Side-chain preferences of a minibinder against a Paenibacillus DUF309 protein

The starting design was a 94-residue, three-helix minibinder, modelled against a mostly helical patch of a DUF309 domain-containing protein from Paenibacillus. All structures and effects on binding described here came from computation, and none was measured.

Target sequence: MYNHDYVRYLIEFHVTRDWFECHEIMEEMWKAETDANKRALWLSLVRIAVGLYHERRGNSKGALKMLTLVQSDAKDLDWCSIGLDKEKLFVQIKQRVEKVKKDAEQSIQSNHVEVFEVMNLPISDESLLEQCKAQCLSESLDWKLDPPIWSEDLIHRHSLRDRSEVIAARHAAMQQRQQ

Starting binder: GMSPEEKRRHPARKARIYPEADPLMAELVARVEEALAAEGGNSEARYEELAAEAEAEFRRRLRDIVRRHDDEGDLSDEQTEQDVFFLAIRHYQV

Structure prediction before any mutation:
């Protein structure tokens, strides 16, 4: 069984695409973690989510800073211990860094939101995937990897919206499922 | 009863901090760009120097914000630096 909040991070990452909420969840996990190897893994997951958050907002410098720190600091961590395929992950991160650089070179003429592509973390442990699906079901969510329709509220979460509404909606969904 | 840690993480506290922090990085980025323009160049080495100075000032000002919203003075220096760290990474533009 994987930690409940780690599964929540994966659901927010893949289903809602709320990478700001991913950051909030994992920041708390990092602060509570005492194992140095797990803390490094949690920090890296923060950086991946924050990188995508920056990219979707059109902040290529912030995205590159976060993703290149994962490349330099986290490539040798035990990603398998948290159910992720290290080799696929770092191929994806390398490709993403190159995409962000290319998009930044073209940014004068492009609408970055319309060309933004989601990233899916390479879950390699079947039991982790089943736990994500089960928790989605319990929260009235479908484990779907298709990109949602982007809203200004989702893209600019921290600058447009009081998180109280997000927290209340999450709690209400959890309470409905437990009934 | 919220614990001091629960108060630190509470959405209402973050809702007060985030709006103060949000404009700081844009302000500091604008100052970096203005300094480069005034020097007539776009040297990557010079940009990196100015960006590092801006990042250090950004973290210092974030620390002031975090301390001002610690109403009861409950945060340790370590907890303050943790909060500054996580605020800084969500606002990087340099």
């Amino acid at each position: 069984m994987y930690n409940h909040d780690y599964v929540r991070y994966l659901i927010e990452f893949h289903v809602t695409r709320d990478w700001f909420e991913c950051h909030e969840i994992m920041e708390e996990m990092w602060k509570a973690e005492t194992d140095a190897n797990k803390r490094a893994l949690w920090l890296s997951l923060v950086r991946i989510a924050v990188g995508l958050y920056h990219e979707r907002r059109g902040n290529s410098k912030g995205a590159l800073k976060m993703l290149t720190l994962v490349q330099s600091d986290a490539k040798d961590l035990d990603w398998c211990s948290i159910g992720l395929d290290k080799e696929k992950l770092f191929v994806q991160i390398k490709q993403r860094v190159e995409k962000v650089k290319k998009d930044a070179e073209q940014s004068i003429q492009s609408n970055h939101v319309e060309v933004f592509e989601v990233m899916n973390l390479p879950i390699s442990d079947e039991s982790l995937l089943e736990q994500c699906k089960a928790q989605c079901l319990s929260e009235s969510l479908d484990w779907k990897l298709d990109p949602p329709i982007w809203s200004e509220d989702l893209i600019h979460r921290h600058s447009l919206r009081d998180r109280s509404e997000v927290i209340a909606a999450r709690h209400a969904a959890m309470q409905q499922r437990q009934q | 009863g919220m614990s001091p840690e629960e108060k630190r993480r509470h959405p209402a506290r973050k809702a007060r901090i985030y709006p103060e922090a949000d404009p700081l990085m844009a302000e500091l980025v604008a100052r970096v760009e203005e300094a480069l323009a005034a020097e007539g160049g776009n040297s990557e080495a010079r940009y990196e120097e100015l960006a590092a100075e801006a990042e250090a000032e950004f973290r210092r000002r974030l620390r002031d914000i975090v301390r001002r919203h610690d109403d009861e003075g409950d945060l340790s220096d370590e907890q303050t630096e943790q909060d500054v760290f996580f605020l800084a990474i969500r606002h990087y533009q340099v």

The binder's third helix supplied most of the interface. Its F86 lay against the target's E27, W30, K31 and V46, while Q82, F85 and I89 rested on target W30, L43 and M66, respectively. From the first helix, binder K14 and Y18 made polar contacts with target E24.

Round 1 tried P11L/F86Y, following which the target was predicted to be bound far worse than by the starting design. Binder P11 had only grazed target S164, whereas F86 had been well surrounded, and the variant could not be placed reliably. An added hydroxyl may have suited that site poorly, but the two mutations were not separated.

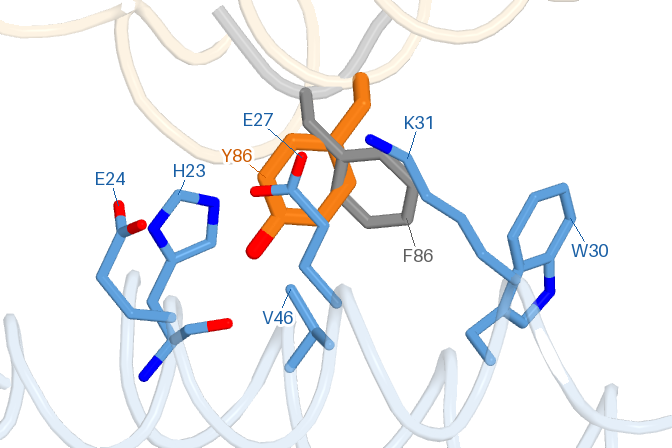
F86Y overlaid on the earlier pose near target E27, W30, K31 and V46, with the old side chain gray, the new one orange and target residues blue. The close-ups each come from a single predicted structure, whose polar contacts are dashed; some don't hold up in repeat predictions, and the text doesn't count them.

In round 2, the modelled complex with the D22G variant held together less tightly than the running best. Binder D22, in the first helix, had merely brushed target H158 and S159, and the new binding position was uncertain. The contacts explained little, though glycine may have loosened the helix.

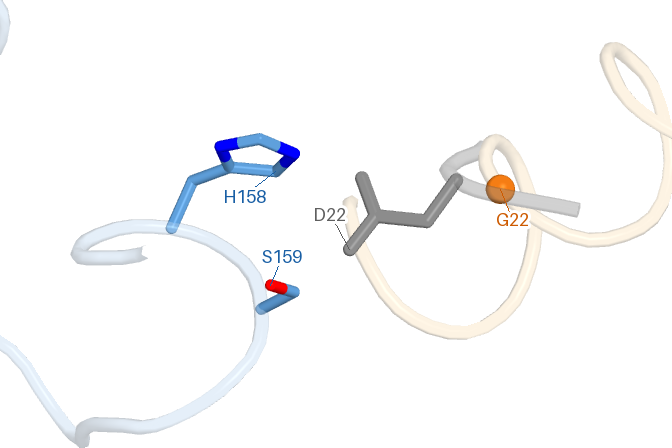
D22G overlaid on the earlier pose beside target H158 and S159.

Round 3 made F86T, which was expected to leave the binder holding the target far less tightly. No dependable pose emerged. Threonine is short and branched, and probably could not cover target W30 and V46 as the phenyl ring had.

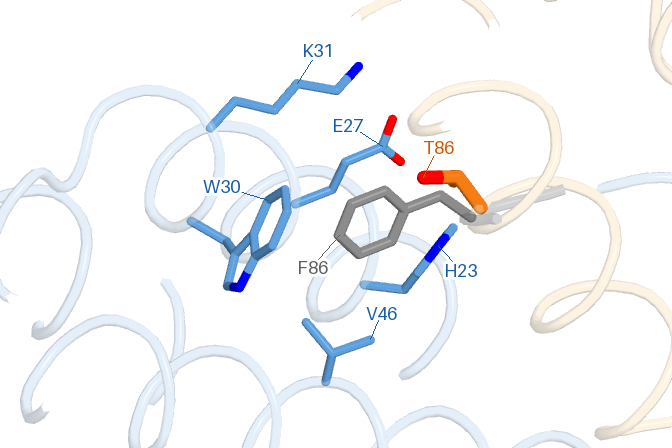
F86T overlaid on the earlier pose among target E27, W30, K31 and V46.

In round 4's F86N variant, the computed interaction was greatly weakened, and the binder's placement was unclear. A small polar amide would offer little to target W30 and V46 or the carbon stems of E27 and K31, suggesting that nonpolar bulk mattered here.

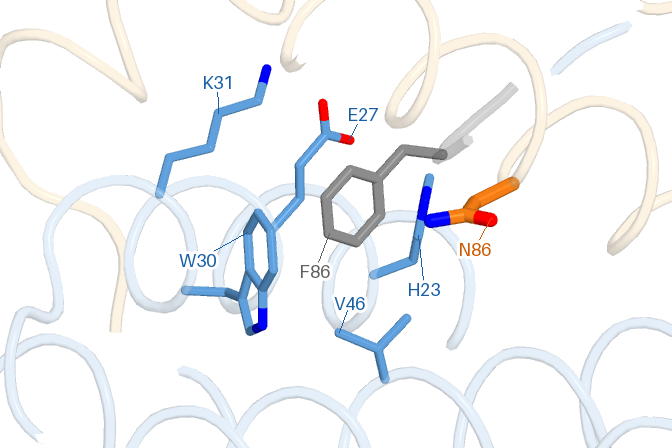
F86N overlaid on the earlier pose near target H23, E27, W30 and V46.

For predicted binding, round 5's E5Q/F86P was very harmful. Binder E5 had made no lasting target contact, and the variant had no trustworthy pose. Proline removes the ring and tends to break helices, making F86P the likelier cause, although E5Q was not tested alone.

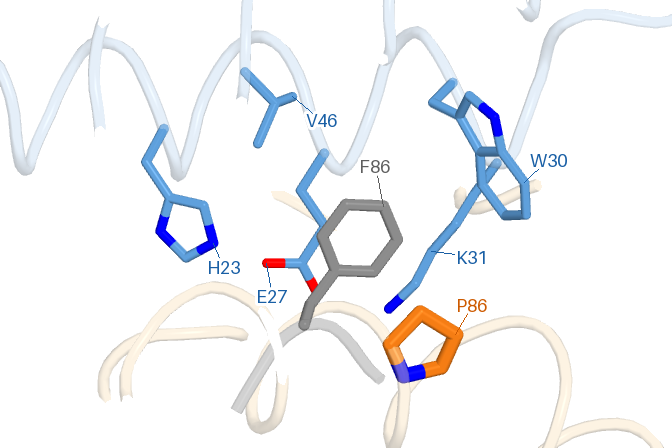
F86P overlaid on the earlier pose facing target E27, W30, K31 and V46.

Following Q82F in round 6, the target was predicted to be bound far worse. Binder Q82 had leaned on target W30, and the phenylalanine's contacts could not be established. Aromatic rings often pair well, but this one may have been too bulky for the space.

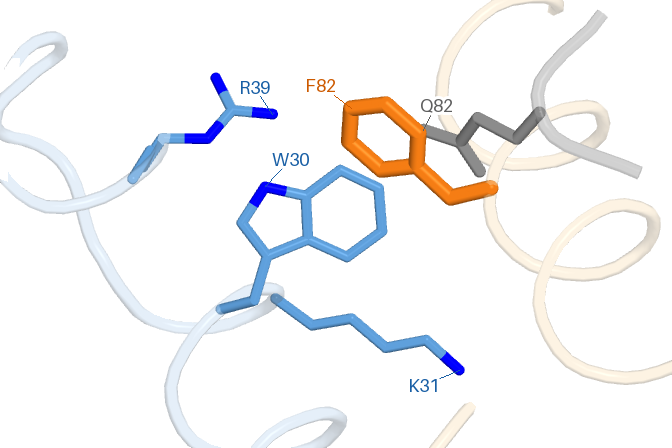
Q82F beside target W30, K31 and R39.

In round 7, the complex with the Y47D/Q93S variant was computed to be less tight, and its geometry was uncertain. Binder Y47, on the second helix, had hydrogen-bonded to target K61, while loop residue Q93 had skimmed target N59 and K61. Aspartate could attract a lysine but may have lacked the reach, and either mutation could have been responsible.

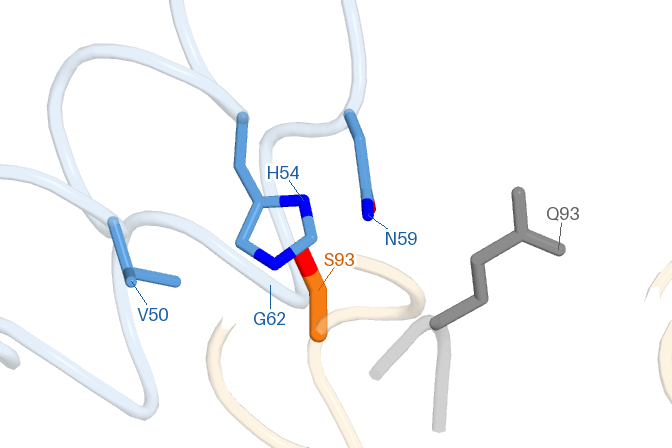
Q93S overlaid on the earlier pose near target V50, H54, N59 and G62.

Round 8 made P11R, which was expected to leave the binder holding the target far more tightly. Where proline had grazed target S164, arginine formed salt bridges with target E21 and E28. The pose shifted too, bringing binder M2 and K7 against target E28 and pairing K7 with target D5. A long, positive side chain apparently suited this acidic surface and helped draw the first helix onto it. The variant became the running best.

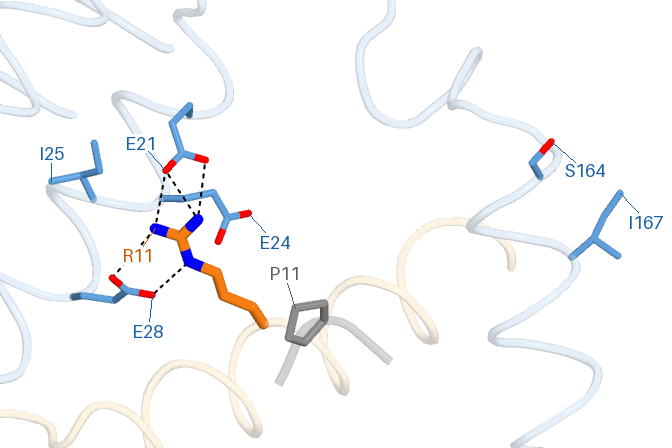
P11R with target E21, E24, E28 and S164.

In round 9's R90L variant, the modelled interaction was greatly weakened. Binder R90, on the third helix, had lain against target F20, H23 and H158, with a backbone hydrogen bond to target H54. Leucine may have failed to maintain that arrangement in this sequence, but without a reliable pose the cause stayed open.

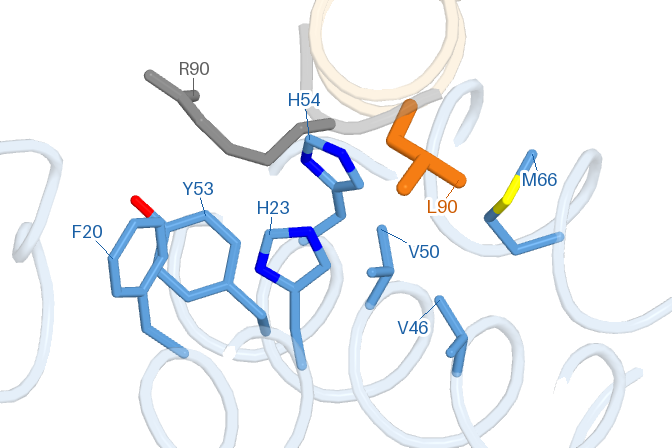
R90L among target F20, H23, Y53 and H54.

For predicted binding, round 10's I89M/Y92H was beneficial. Binder M89 kept isoleucine's contact with target M66 and the backbone hydrogen bond to H54, and also reached target R47 and V50. In the following loop, binder H92 retained the backbone bond to target N59 and the contact with K65, but left K61. Elsewhere, binder R11 settled against target E24, and binder R90 lost target H23. Flexible methionine plausibly filled its site better, though the gain belonged to the pair. Both were carried forward with P11R.

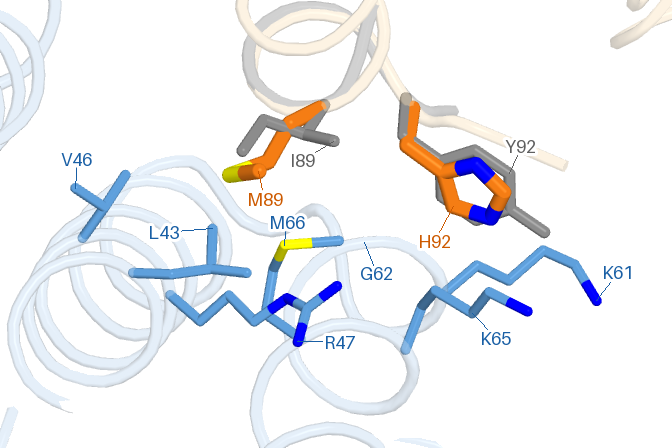
I89M/Y92H with target R47, K61, K65 and M66.

Following F85L/F86H in round 11, the target was predicted to be bound far worse than by the running best. Both binder rings had touched target L43, with F86 also covering E27, W30 and V46. No convincing pose remained, perhaps because a smaller leucine and a more polar histidine together eroded the hydrophobic patch.

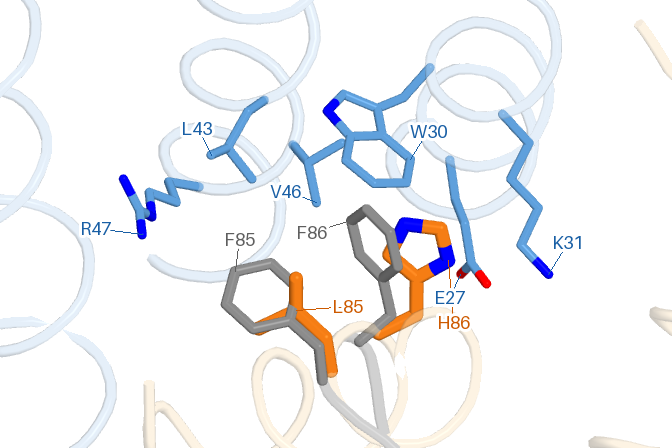
F85L/F86H overlaid on the earlier pose near target E27, W30, L43 and V46.

In round 12, the modelled complex with the Y18K/V94W variant was less tight. Binder Y18 had rested on target F20 and hydrogen-bonded to E24, whereas lysine found no consistent partner. At the binder's end, tryptophan only brushed target K61, as valine had. Binder Q82 and H92 gained target K31 and G62, respectively, but binder R11 lost its salt bridge to target E21 and its packing against E24, and binder F86 lost target L43. Removing the tyrosine seemed the likelier cause, though it was not isolated.

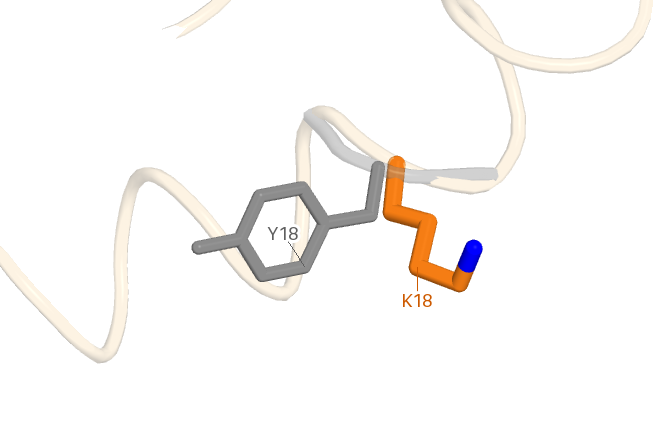
Y18K with the old binder overlaid on the new pose and no target residue near enough to draw.

Round 13 made Q82L/D83Q, which was expected to leave the binder holding on far less tightly. Binder Q82 had contacted target W30, while D83 had formed a salt bridge with target K31 despite sitting near the negative E27. The variant's placement was unresolved. Any relief from that repulsion may have been outweighed by losing the bridge or changing the fit against W30.

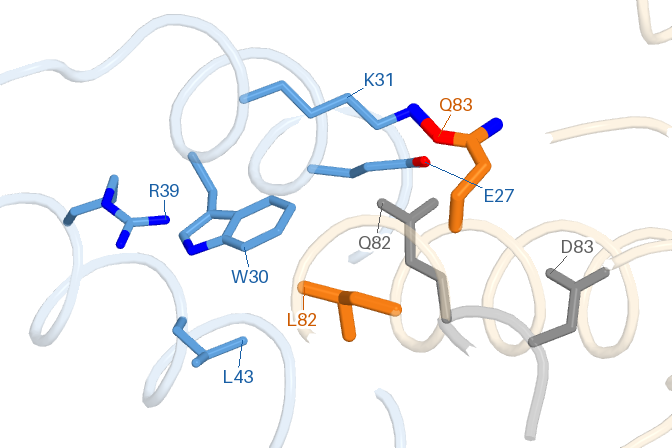
Q82L/D83Q beside target E27, W30, K31 and R39.

In round 14's L75E variant, the computed interaction was greatly weakened, with no clear pose. Binder L75 sat in a loop without persistent target contact, so the interface did not explain the result. The leucine may have helped position the third helix from within the binder.

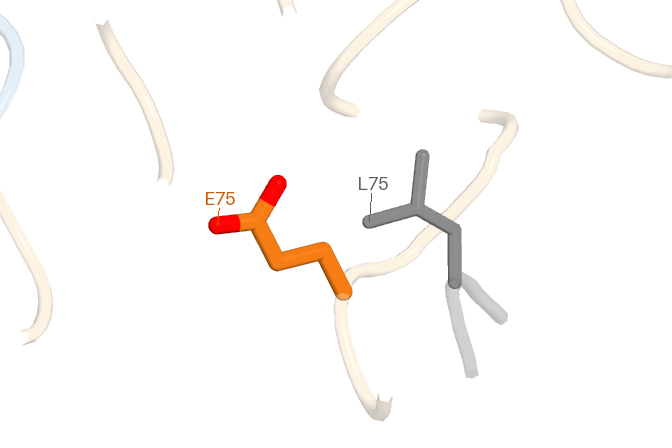
L75E overlaid on the earlier pose, with no target residue near enough to draw.

For predicted binding, round 15's R90L/V94L was beneficial, and both mutations joined the running best. Binder L90 gave up hydrogen bonds to target Y53 and H54 but nestled against F20, H23 and Y53, a ring-lined site that could suit leucine. Binder L94, like valine, hardly met target K61. Since R90L alone had fared very badly in round 9, its effect apparently depended on context, whether the neighboring I89M/Y92H, the accompanying V94L or both.

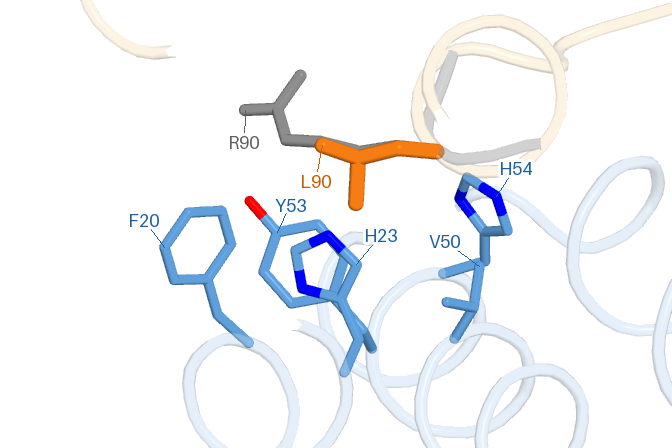
R90L with target F20, H23, V50, Y53 and H54.

Following F85W/L94E in round 16, the target was predicted to be bound far worse. Binder W85 kept target L43 and added W30, binder E94 lay more fully against target K61, and binder H92 gained target G62. However, binder Y47, F86 and M89 lost their contacts with target K61, L43 and R47, respectively. The new side chains may each have displaced useful neighbors.

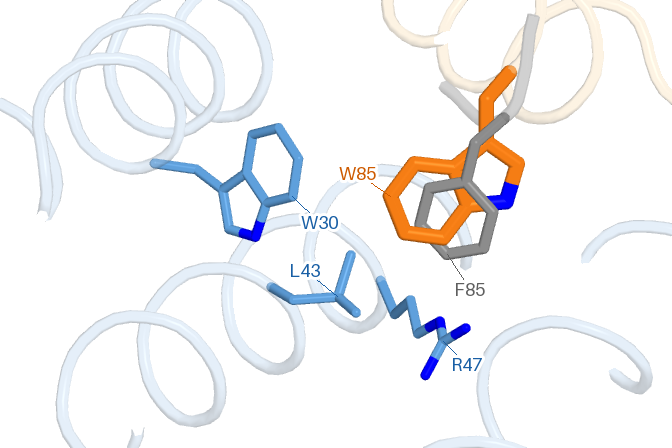
F85W near target W30, L43 and R47.

In round 17, the complex with the H92W variant was computed to be far less tight. Binder H92 had touched target K65 and made a backbone hydrogen bond to N59, while the variant could not be positioned with confidence. Both tyrosine and histidine had fitted here, so tryptophan's fused rings were possibly too wide.

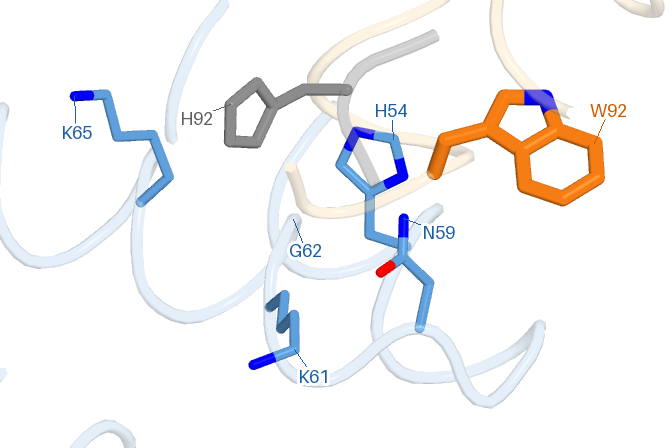
H92W overlaid on the earlier pose near target N59, K61, G62 and K65.

The best design overall came from round 15. It carried P11R/I89M/R90L/Y92H/V94L, had a confidently modelled interface, and was predicted to bind far better than the start.

Final binder: GMSPEEKRRHRARKARIYPEADPLMAELVARVEEALAAEGGNSEARYEELAAEAEAEFRRRLRDIVRRHDDEGDLSDEQTEQDVFFLAMLHHQL

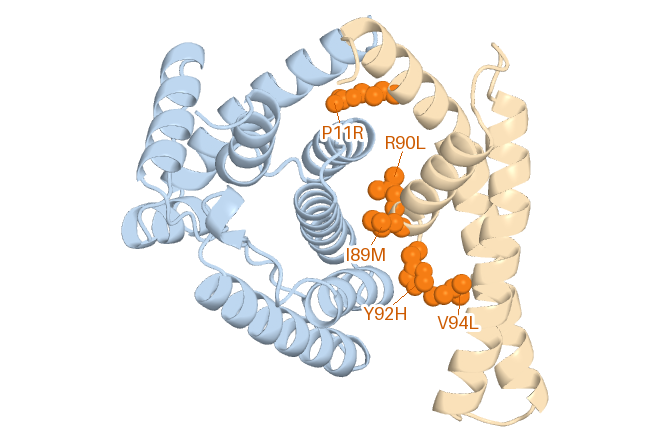
The whole final complex, with the target pale blue, the binder pale orange and side chains that differ from the start as orange spheres.

Taken together, the predictions favored positive side chains on the binder's first helix, with K7, R11 and K14 facing the target's acidic D5, E21, E24, E27 and E28, and an aromatic Y18 against target F20. On the third helix, they favored phenylalanines at 85 and 86 over the patch formed by target W30, L43 and V46, alongside glutamine at 82 and an aspartate at 83 paired with target K31. Farther along, the preferred combination was a flexible, nonpolar M89 against target R47, V50 and M66, a modest ring at 92, and leucine at 90, the last only in company with M89, H92 and L94.

The predictions argued against small or polar replacements for binder F86, phenylalanine at 82 and tryptophan at 92, and less directly against tryptophan at 85. They also disfavored glycine at 22 and glutamate at 75, positions that hardly met the target but may have supported the binder's own shape.